# Antibody variants against a Thermaceae nucleotidyltransferase

The target was a putative nucleotidyltransferase from Thermaceae. Its site combined helices, strands and loops, with charged side chains interspersed among hydrophobic ones. The binder was an antibody Fv.

Target sequence: MAGPLAKALAQRQRAREALLEEARAYAKRVREALGEAEVYLFGSVARGDFNLESDLDLLVVSPALPQDPLERARLLFALRQGREEPRGLLPEEFARLRAKGGLWFLEGALRL

Starting Fv: VH: QITLKESGPTLVKPTQTLTLTCTVSGFSLTDYDVHWIRQPPGKALEWLGVILSSGKTRYNAAFMSRLTITKDNSKNQVVLTMNNMDPVDTATYYCARAIITTHTLSYWGQGTLVTVSS VL: DIQMTQSPSSLSASVGDRVTITCKASQDIIFYLAWYQQKPGKAPKLLIYDAATRHTGVPDRFSGSGYGTDFTFTISSLQPEDIATYFCQQGYTATPTFGQGTKLEIK

Folding the sequences together gives this model.
Amino acid sequence: MAGPLAKALAQRQRAREALLEEARAYAKRVREALGEAEVYLFGSVARGDFNLESDLDLLVVSPALPQDPLERARLLFALRQGREEPRGLLPEEFARLRAKGGLWFLEGALRL
Amino acid sequence: QITLKESGPTLVKPTQTLTLTCTVSGFSLTDYDVHWIRQPPGKALEWLGVILSSGKTRYNAAFMSRLTITKDNSKNQVVLTMNNMDPVDTATYYCARAIITTHTLSYWGQGTLVTVSS
Amino acid sequence: DIQMTQSPSSLSASVGDRVTITCKASQDIIFYLAWYQQKPGKAPKLLIYDAATRHTGVPDRFSGSGYGTDFTFTISSLQPEDIATYFCQQGYTATPTFGQGTKLEIK
Repeated sequence: MAGPLAKALAQRQRAREALLEEARAYAKRVREALGEAEVYLFGSVARGDFNLESDLDLLVVSPALPQDPLERARLLFALRQGREEPRGLLPEEFARLRAKGGLWFLEGALRL
Repeated sequence: QITLKESGPTLVKPTQTLTLTCTVSGFSLTDYDVHWIRQPPGKALEWLGVILSSGKTRYNAAFMSRLTITKDNSKNQVVLTMNNMDPVDTATYYCARAIITTHTLSYWGQGTLVTVSS
Repeated sequence: DIQMTQSPSSLSASVGDRVTITCKASQDIIFYLAWYQQKPGKAPKLLIYDAATRHTGVPDRFSGSGYGTDFTFTISSLQPEDIATYFCQQGYTATPTFGQGTKLEIK
């Protein structure tokens, strides 16, 4: 029986699809700016337990990122057009974090 | 406005179990990790553990045998349980919200002093 | 565990002075270093994260720099309200650790 719960679930799925589209658009802008890059969507949107105020949590891994953290943040934030919350890692930083258990937040992440 | 507030007993006897509740506002526990940290009087901060936005936990190895952290996302509550309290556990206990990709503690509660004595 | 060592453990300075505090990690932590301010009887407050990024609402006089193991926190022109203990914290591993703190006093 279609009711308020079914309607609410449909609304949530449309909202998630819109957020995924926004995340893919961000990944495209990243690749246009940096060339080769891995882009991961993680957090509540990736898991599906987001709310209307949730951000798009994104990890960008690319050898083209500046080493300086402030320059890196400025570059990635300049590519935002919505609720994207990007962070960037050089490939060697990604590997070091993985070795030390520092990528716990990528469990369930979507590769864009 | 983002807030965290610790509540629970301020006096606990040795061997008893401490239960502290962190009530949060202004953000969702599905989006952010919440940590527990303590500070003995006049001493450095000690990290106790974290409950991740996903619900998974990690604990400081020094405390993990007697430490449990749980949460209820719908009630905006994170609960610390610490068994077998001892006078050396006397400290101010804080809960804090972290940035999801690092253990950087962006907002802290005001803290609650817990005294463990006979 | 990654040990965080701050220098100095205490210092005195005059209003208007440039103040520098350093933090050394026992292992490479990339830029996953935060600086906190704690005033007497109060909870810590985040000032700087990711080594150099100011948290929302933090005045421009507070800055940070560093990468790897050596990190620096600077107050460009000390104000009376900056009396506090400052500490660093690594968030690189799943087990964050804190520096012992630097107590800052006004001469």

All structures and binding effects here were computed, and only experiments could confirm them. Numbering is sequential along each chain. Antibody residues are marked heavy-chain or light-chain, and unmarked residues belong to the target.

1. Heavy-chain K56Y replaced a lysine salt-bridged to E107, and light-chain Y92I replaced a tyrosine that lay against L97 and K100 and hydrogen-bonded to the R96 backbone. Predicted affinity was far lower than for the starting design. No reliable pose emerged, so the lost charge, the lost ring or both could have been responsible.

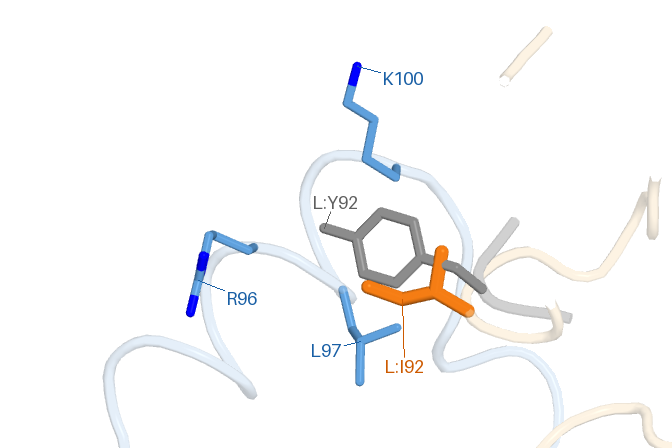
Light-chain Y92I overlaid on the earlier pose, with the old side chain gray, the new one orange, and target R96, L97 and K100 blue. Each close-up shows one of several predicted models, with close polar atoms joined by dashes; some don't hold up in repeat predictions, and the text doesn't count them.

2. Heavy-chain S53I and S54H came with light-chain D28Y. The first serine had hydrogen-bonded to R47, the second had grazed it, and the aspartate had formed a salt bridge with R96. This variant ranked far below the start. Its placement was uncertain, but losing the charge pair was one plausible cost.

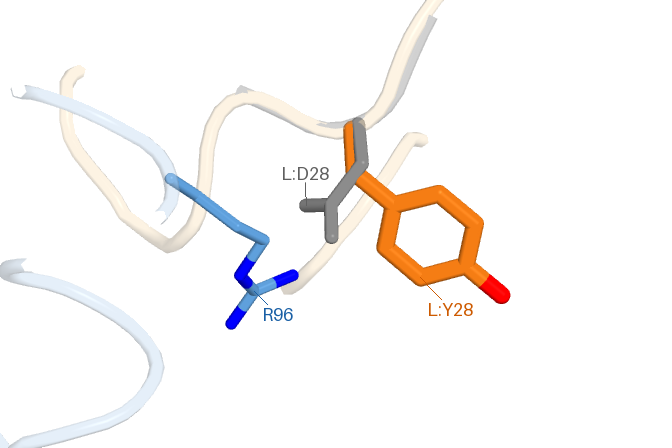
Light-chain D28Y overlaid on the earlier pose beside target R96.

3. Heavy-chain T101G removed a side chain that touched F42, R87 and F105 and hydrogen-bonded to R87, while light-chain A94T changed a residue with no consistent contact. Predicted affinity was higher, and this became the running best. The glycine only brushed the old partners and W104, the new threonine met target G101, and light-chain Q27 and Y67 lost hydrogen bonds to K100 and R96, respectively. Glycine may have eased crowding, although neither replacement was tested alone.

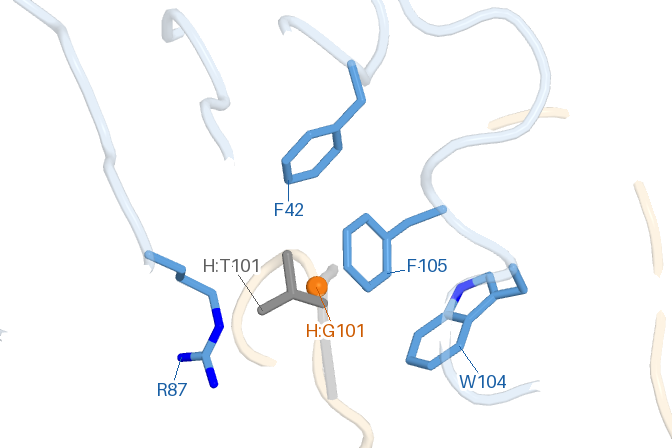
Heavy-chain T101G among target F42, R87, W104 and F105.

4. Heavy-chain T102W put tryptophan where threonine had rested against R87. The replacement was computed to be strongly unfavorable. The complex could not be modelled reliably, perhaps because the indole was too large for the space.

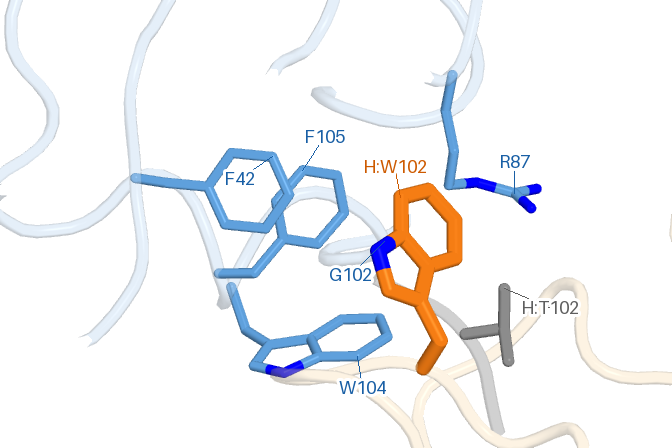
Heavy-chain T102W overlaid on the earlier pose near target F42, R87, W104 and F105.

5. Heavy-chain S53G removed the hydroxyl bonded to R47. Alongside it, light-chain I30N and F31V replaced an isoleucine touching E93, R96 and L97 and a phenylalanine touching P69 and L89. By the model, this variant was much less likely to bind than the running best. It gave no dependable structure, though reduced hydrophobic contact was a possible cause.

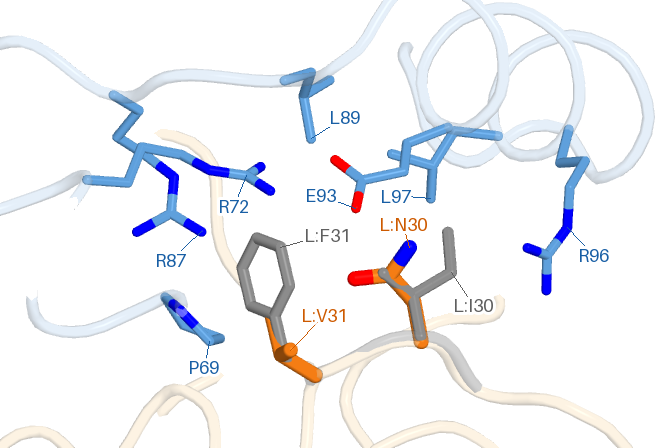
Light-chain I30N and F31V overlaid on the earlier pose near target P69, L89, E93, R96 and L97.

6. Heavy-chain R58W changed an arginine that skimmed W104, and light-chain D28Q neutralized the partner of R96. Predicted affinity fell sharply, leaving the pose in doubt. Glutamine cannot form a salt bridge, but the bulky tryptophan may also have contributed.

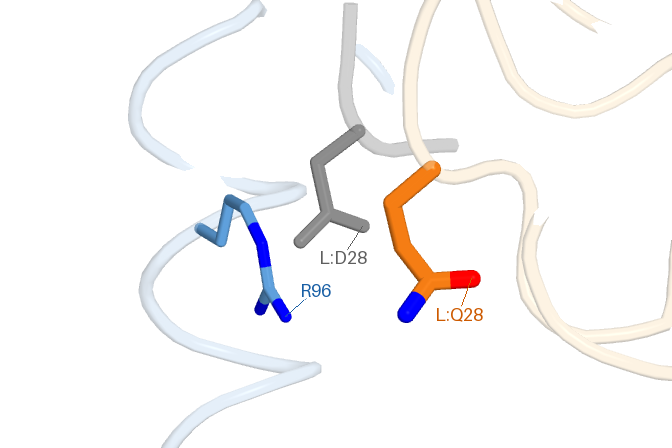
Light-chain D28Q beside target R96.

7. Light-chain D28I and Y32V replaced the aspartate paired with R96 and a tyrosine lying against L97. The pair ranked far lower than the running best. New contacts could not be assigned; the missing negative charge was again a suspect, as was valine's short reach.

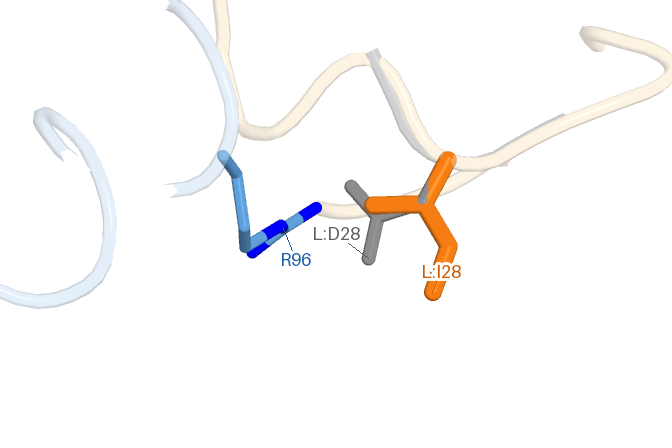
Light-chain D28I overlaid on the earlier pose beside target R96.

8. Heavy-chain D31G removed a side chain hydrogen-bonded to target S44 and S54, while light-chain Y92H changed the ring against L97 and K100. Together they were computed to be highly unfavorable, with no trustworthy pose. Either the lost polar contacts or the smaller, more polar ring might have explained it.

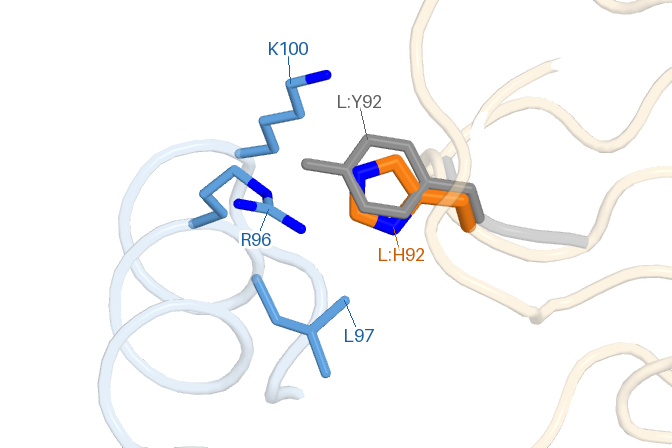
Light-chain Y92H with target R96, L97 and K100.

9. Heavy-chain L52K and I100V accompanied light-chain Y32R. The leucine had contacted W104, the isoleucine F42 and D57, and the tyrosine L97. Binding became far less likely, by the model. The geometry was unresolved, but two positive charges facing hydrophobic partners on an arginine-rich surface were probably a poor match.

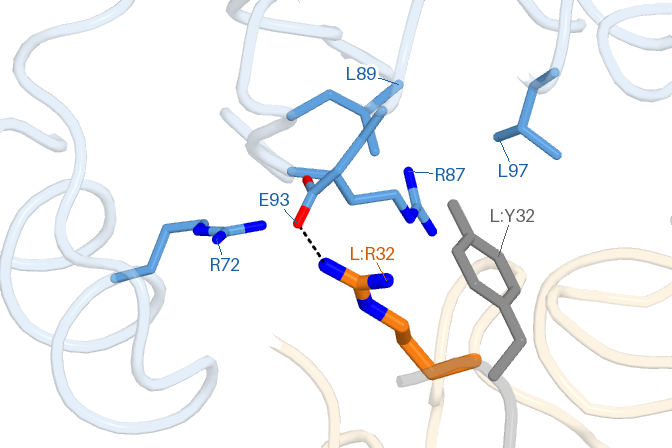
Light-chain Y32R near target R72, R87, L89, E93 and L97.

10. Heavy-chain T30P changed a residue hydrogen-bonded to R47 and the D49 backbone. Light-chain Y32W enlarged the ring on L97, and light-chain D50T removed a salt bridge to R87. Predicted affinity was much lower. Without a credible pose, the effects of backbone restriction, bulk and lost charge could not be separated.

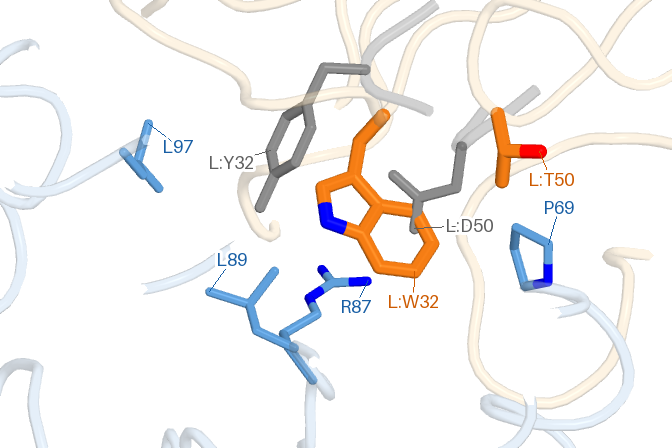
Light-chain Y32W and D50T with target P69, R87, L89 and L97.

11. Light-chain Y92F took the hydroxyl off the ring touching L97 and K100. The ranking was essentially unchanged, and the replacement was not kept. Phenylalanine held both contacts and added R96. Light-chain Q27 and Y67 regained their lost hydrogen bonds, while light-chain F31 left L89. The hydroxyl appeared dispensable.

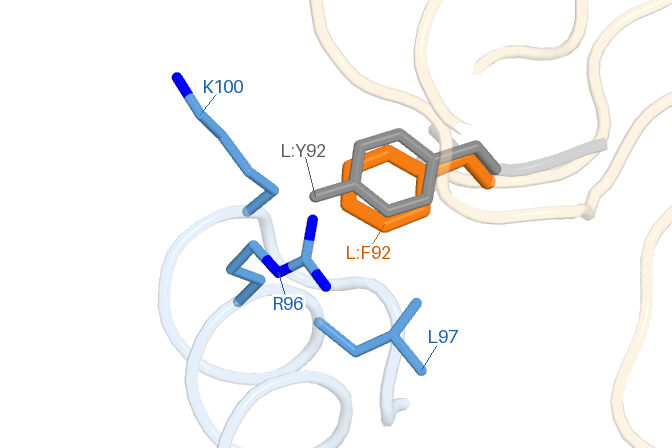
Light-chain Y92F with target R96, L97 and K100.

12. Light-chain I30H replaced the isoleucine nestled against E93, R96 and L97. This alone ranked far below the running best. No convincing pose was found, suggesting that a flat, polar ring could not stand in for an aliphatic side chain against this helix.

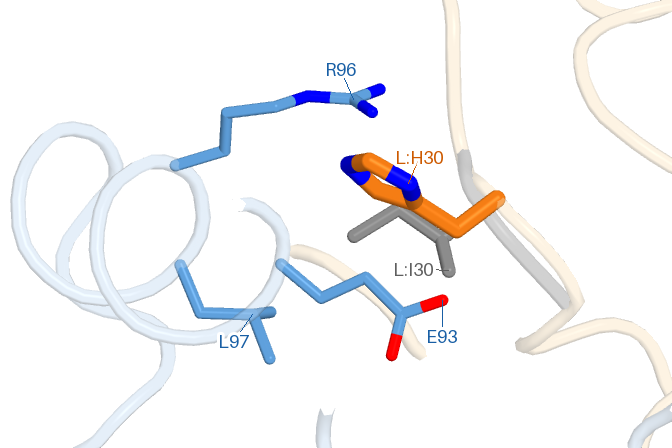
Light-chain I30H overlaid on the earlier pose near target E93, R96 and L97.

13. Heavy-chain L52I shifted the branch point of the side chain on W104, and light-chain D28G removed the carboxylate paired with R96. The computed effect was strongly unfavorable, and the new contacts were uncertain. The lost salt bridge fitted the earlier pattern, though altered packing at W104 could also have mattered.

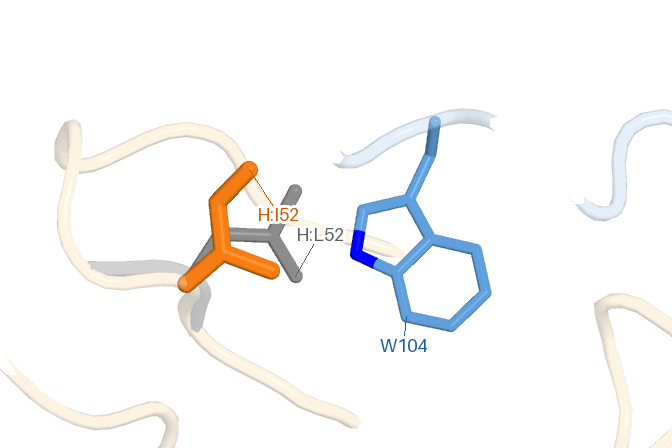
Heavy-chain L52I overlaid on the earlier pose beside target W104.

14. Heavy-chain I100P put proline where isoleucine had touched F42 and D57. The variant ranked higher and became the running best. Proline kept only the D57 contact, and light-chain I30 lost touch with L97, so contacts did not explain the gain. Proline may have steadied the loop in a suitable shape.

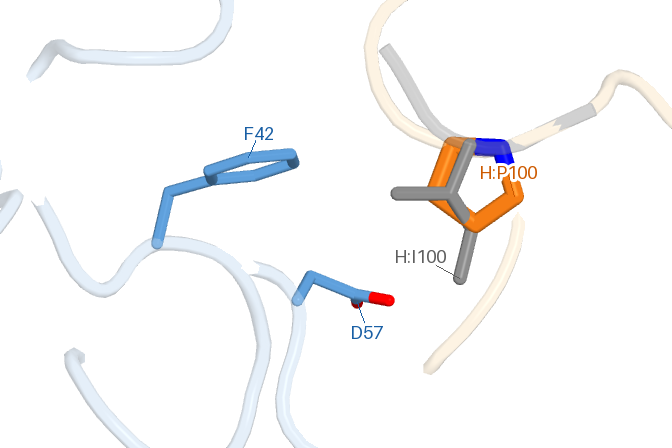
Heavy-chain I100P with target F42 and D57.

15. Heavy-chain S53F exchanged the serine hydrogen-bonded to R47 for an aromatic residue. Predicted affinity stayed about level, and serine was retained. The ring lay against R47, W104 and F105. Heavy-chain D31 traded its S44 hydrogen bond for packing there and gained a salt bridge and backbone hydrogen bond to R47, while heavy-chain K56 lost its bridge to E107. Gains and losses may have cancelled.

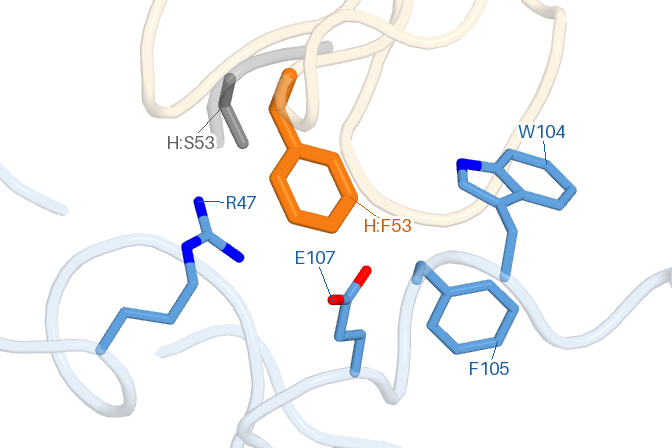
Heavy-chain S53F among target R47, W104, F105 and E107.

16. Light-chain F31L, Y32L and T93D came together. The phenylalanine had touched P69 and L89, the tyrosine L97, and the threonine nothing consistently. The combination was computed to be favorable and was kept. The first leucine met P69 and R72, the second held L97, and the aspartate formed a salt bridge with K100. Light-chain D28 added packing and a backbone hydrogen bond to R96, while light-chain I30 exchanged R96 for L97. The new charge pair, a better fit of the leucines or both may have helped.

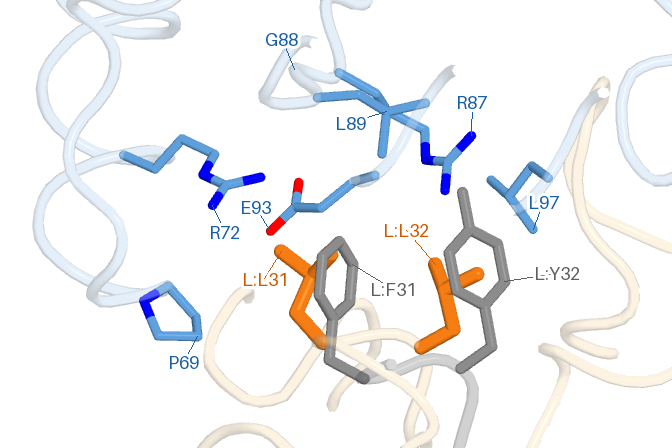
Light-chain F31L and Y32L near target P69, R72, L89 and L97.

Variant 16 was the best overall and ranked far higher than the start. It carried heavy-chain I100P and T101G with light-chain F31L, Y32L, T93D and A94T, and its interface was predicted with confidence.

Final Fv: VH: QITLKESGPTLVKPTQTLTLTCTVSGFSLTDYDVHWIRQPPGKALEWLGVILSSGKTRYNAAFMSRLTITKDNSKNQVVLTMNNMDPVDTATYYCARAIPGTHTLSYWGQGTLVTVSS VL: DIQMTQSPSSLSASVGDRVTITCKASQDIILLLAWYQQKPGKAPKLLIYDAATRHTGVPDRFSGSGYGTDFTFTISSLQPEDIATYFCQQGYDTTPTFGQGTKLEIK

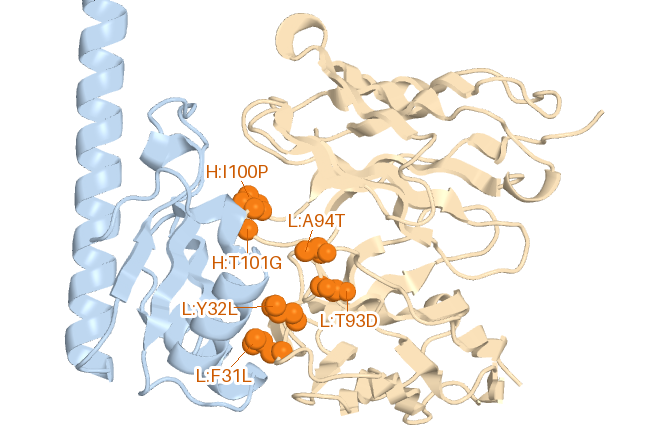
The final complex, with the target pale blue, the antibody pale orange and side chains that differ from the start as orange spheres.

Along the target helix spanning E93 to K100, the predictions favored hydrophobic contacts flanked by acids. Light-chain I30, L32 and Y92 covered L97, while light-chain D28 and D93 paired with R96 and K100. Phenylalanine served about as well at light-chain position 92. Nearby, light-chain L31 met P69 and R72, light-chain Y67 hydrogen-bonded to E93, and light-chain D50 paired with R87.

Elsewhere, the model preferred compact residues: heavy-chain P100 against D57, and heavy-chain G101 and T102 at R87, the glycine bonding through its backbone. Heavy-chain L52 and H103 covered W104, and heavy-chain D31 and K56 supplied opposite charges for R47 and E107.

The clearest things to avoid, by these predictions, were tryptophan at heavy-chain 102 and histidine at light-chain 30, each tested alone. Losing light-chain D28 or placing positive charges against W104 and L97 also accompanied much lower predicted affinity, though always alongside other replacements.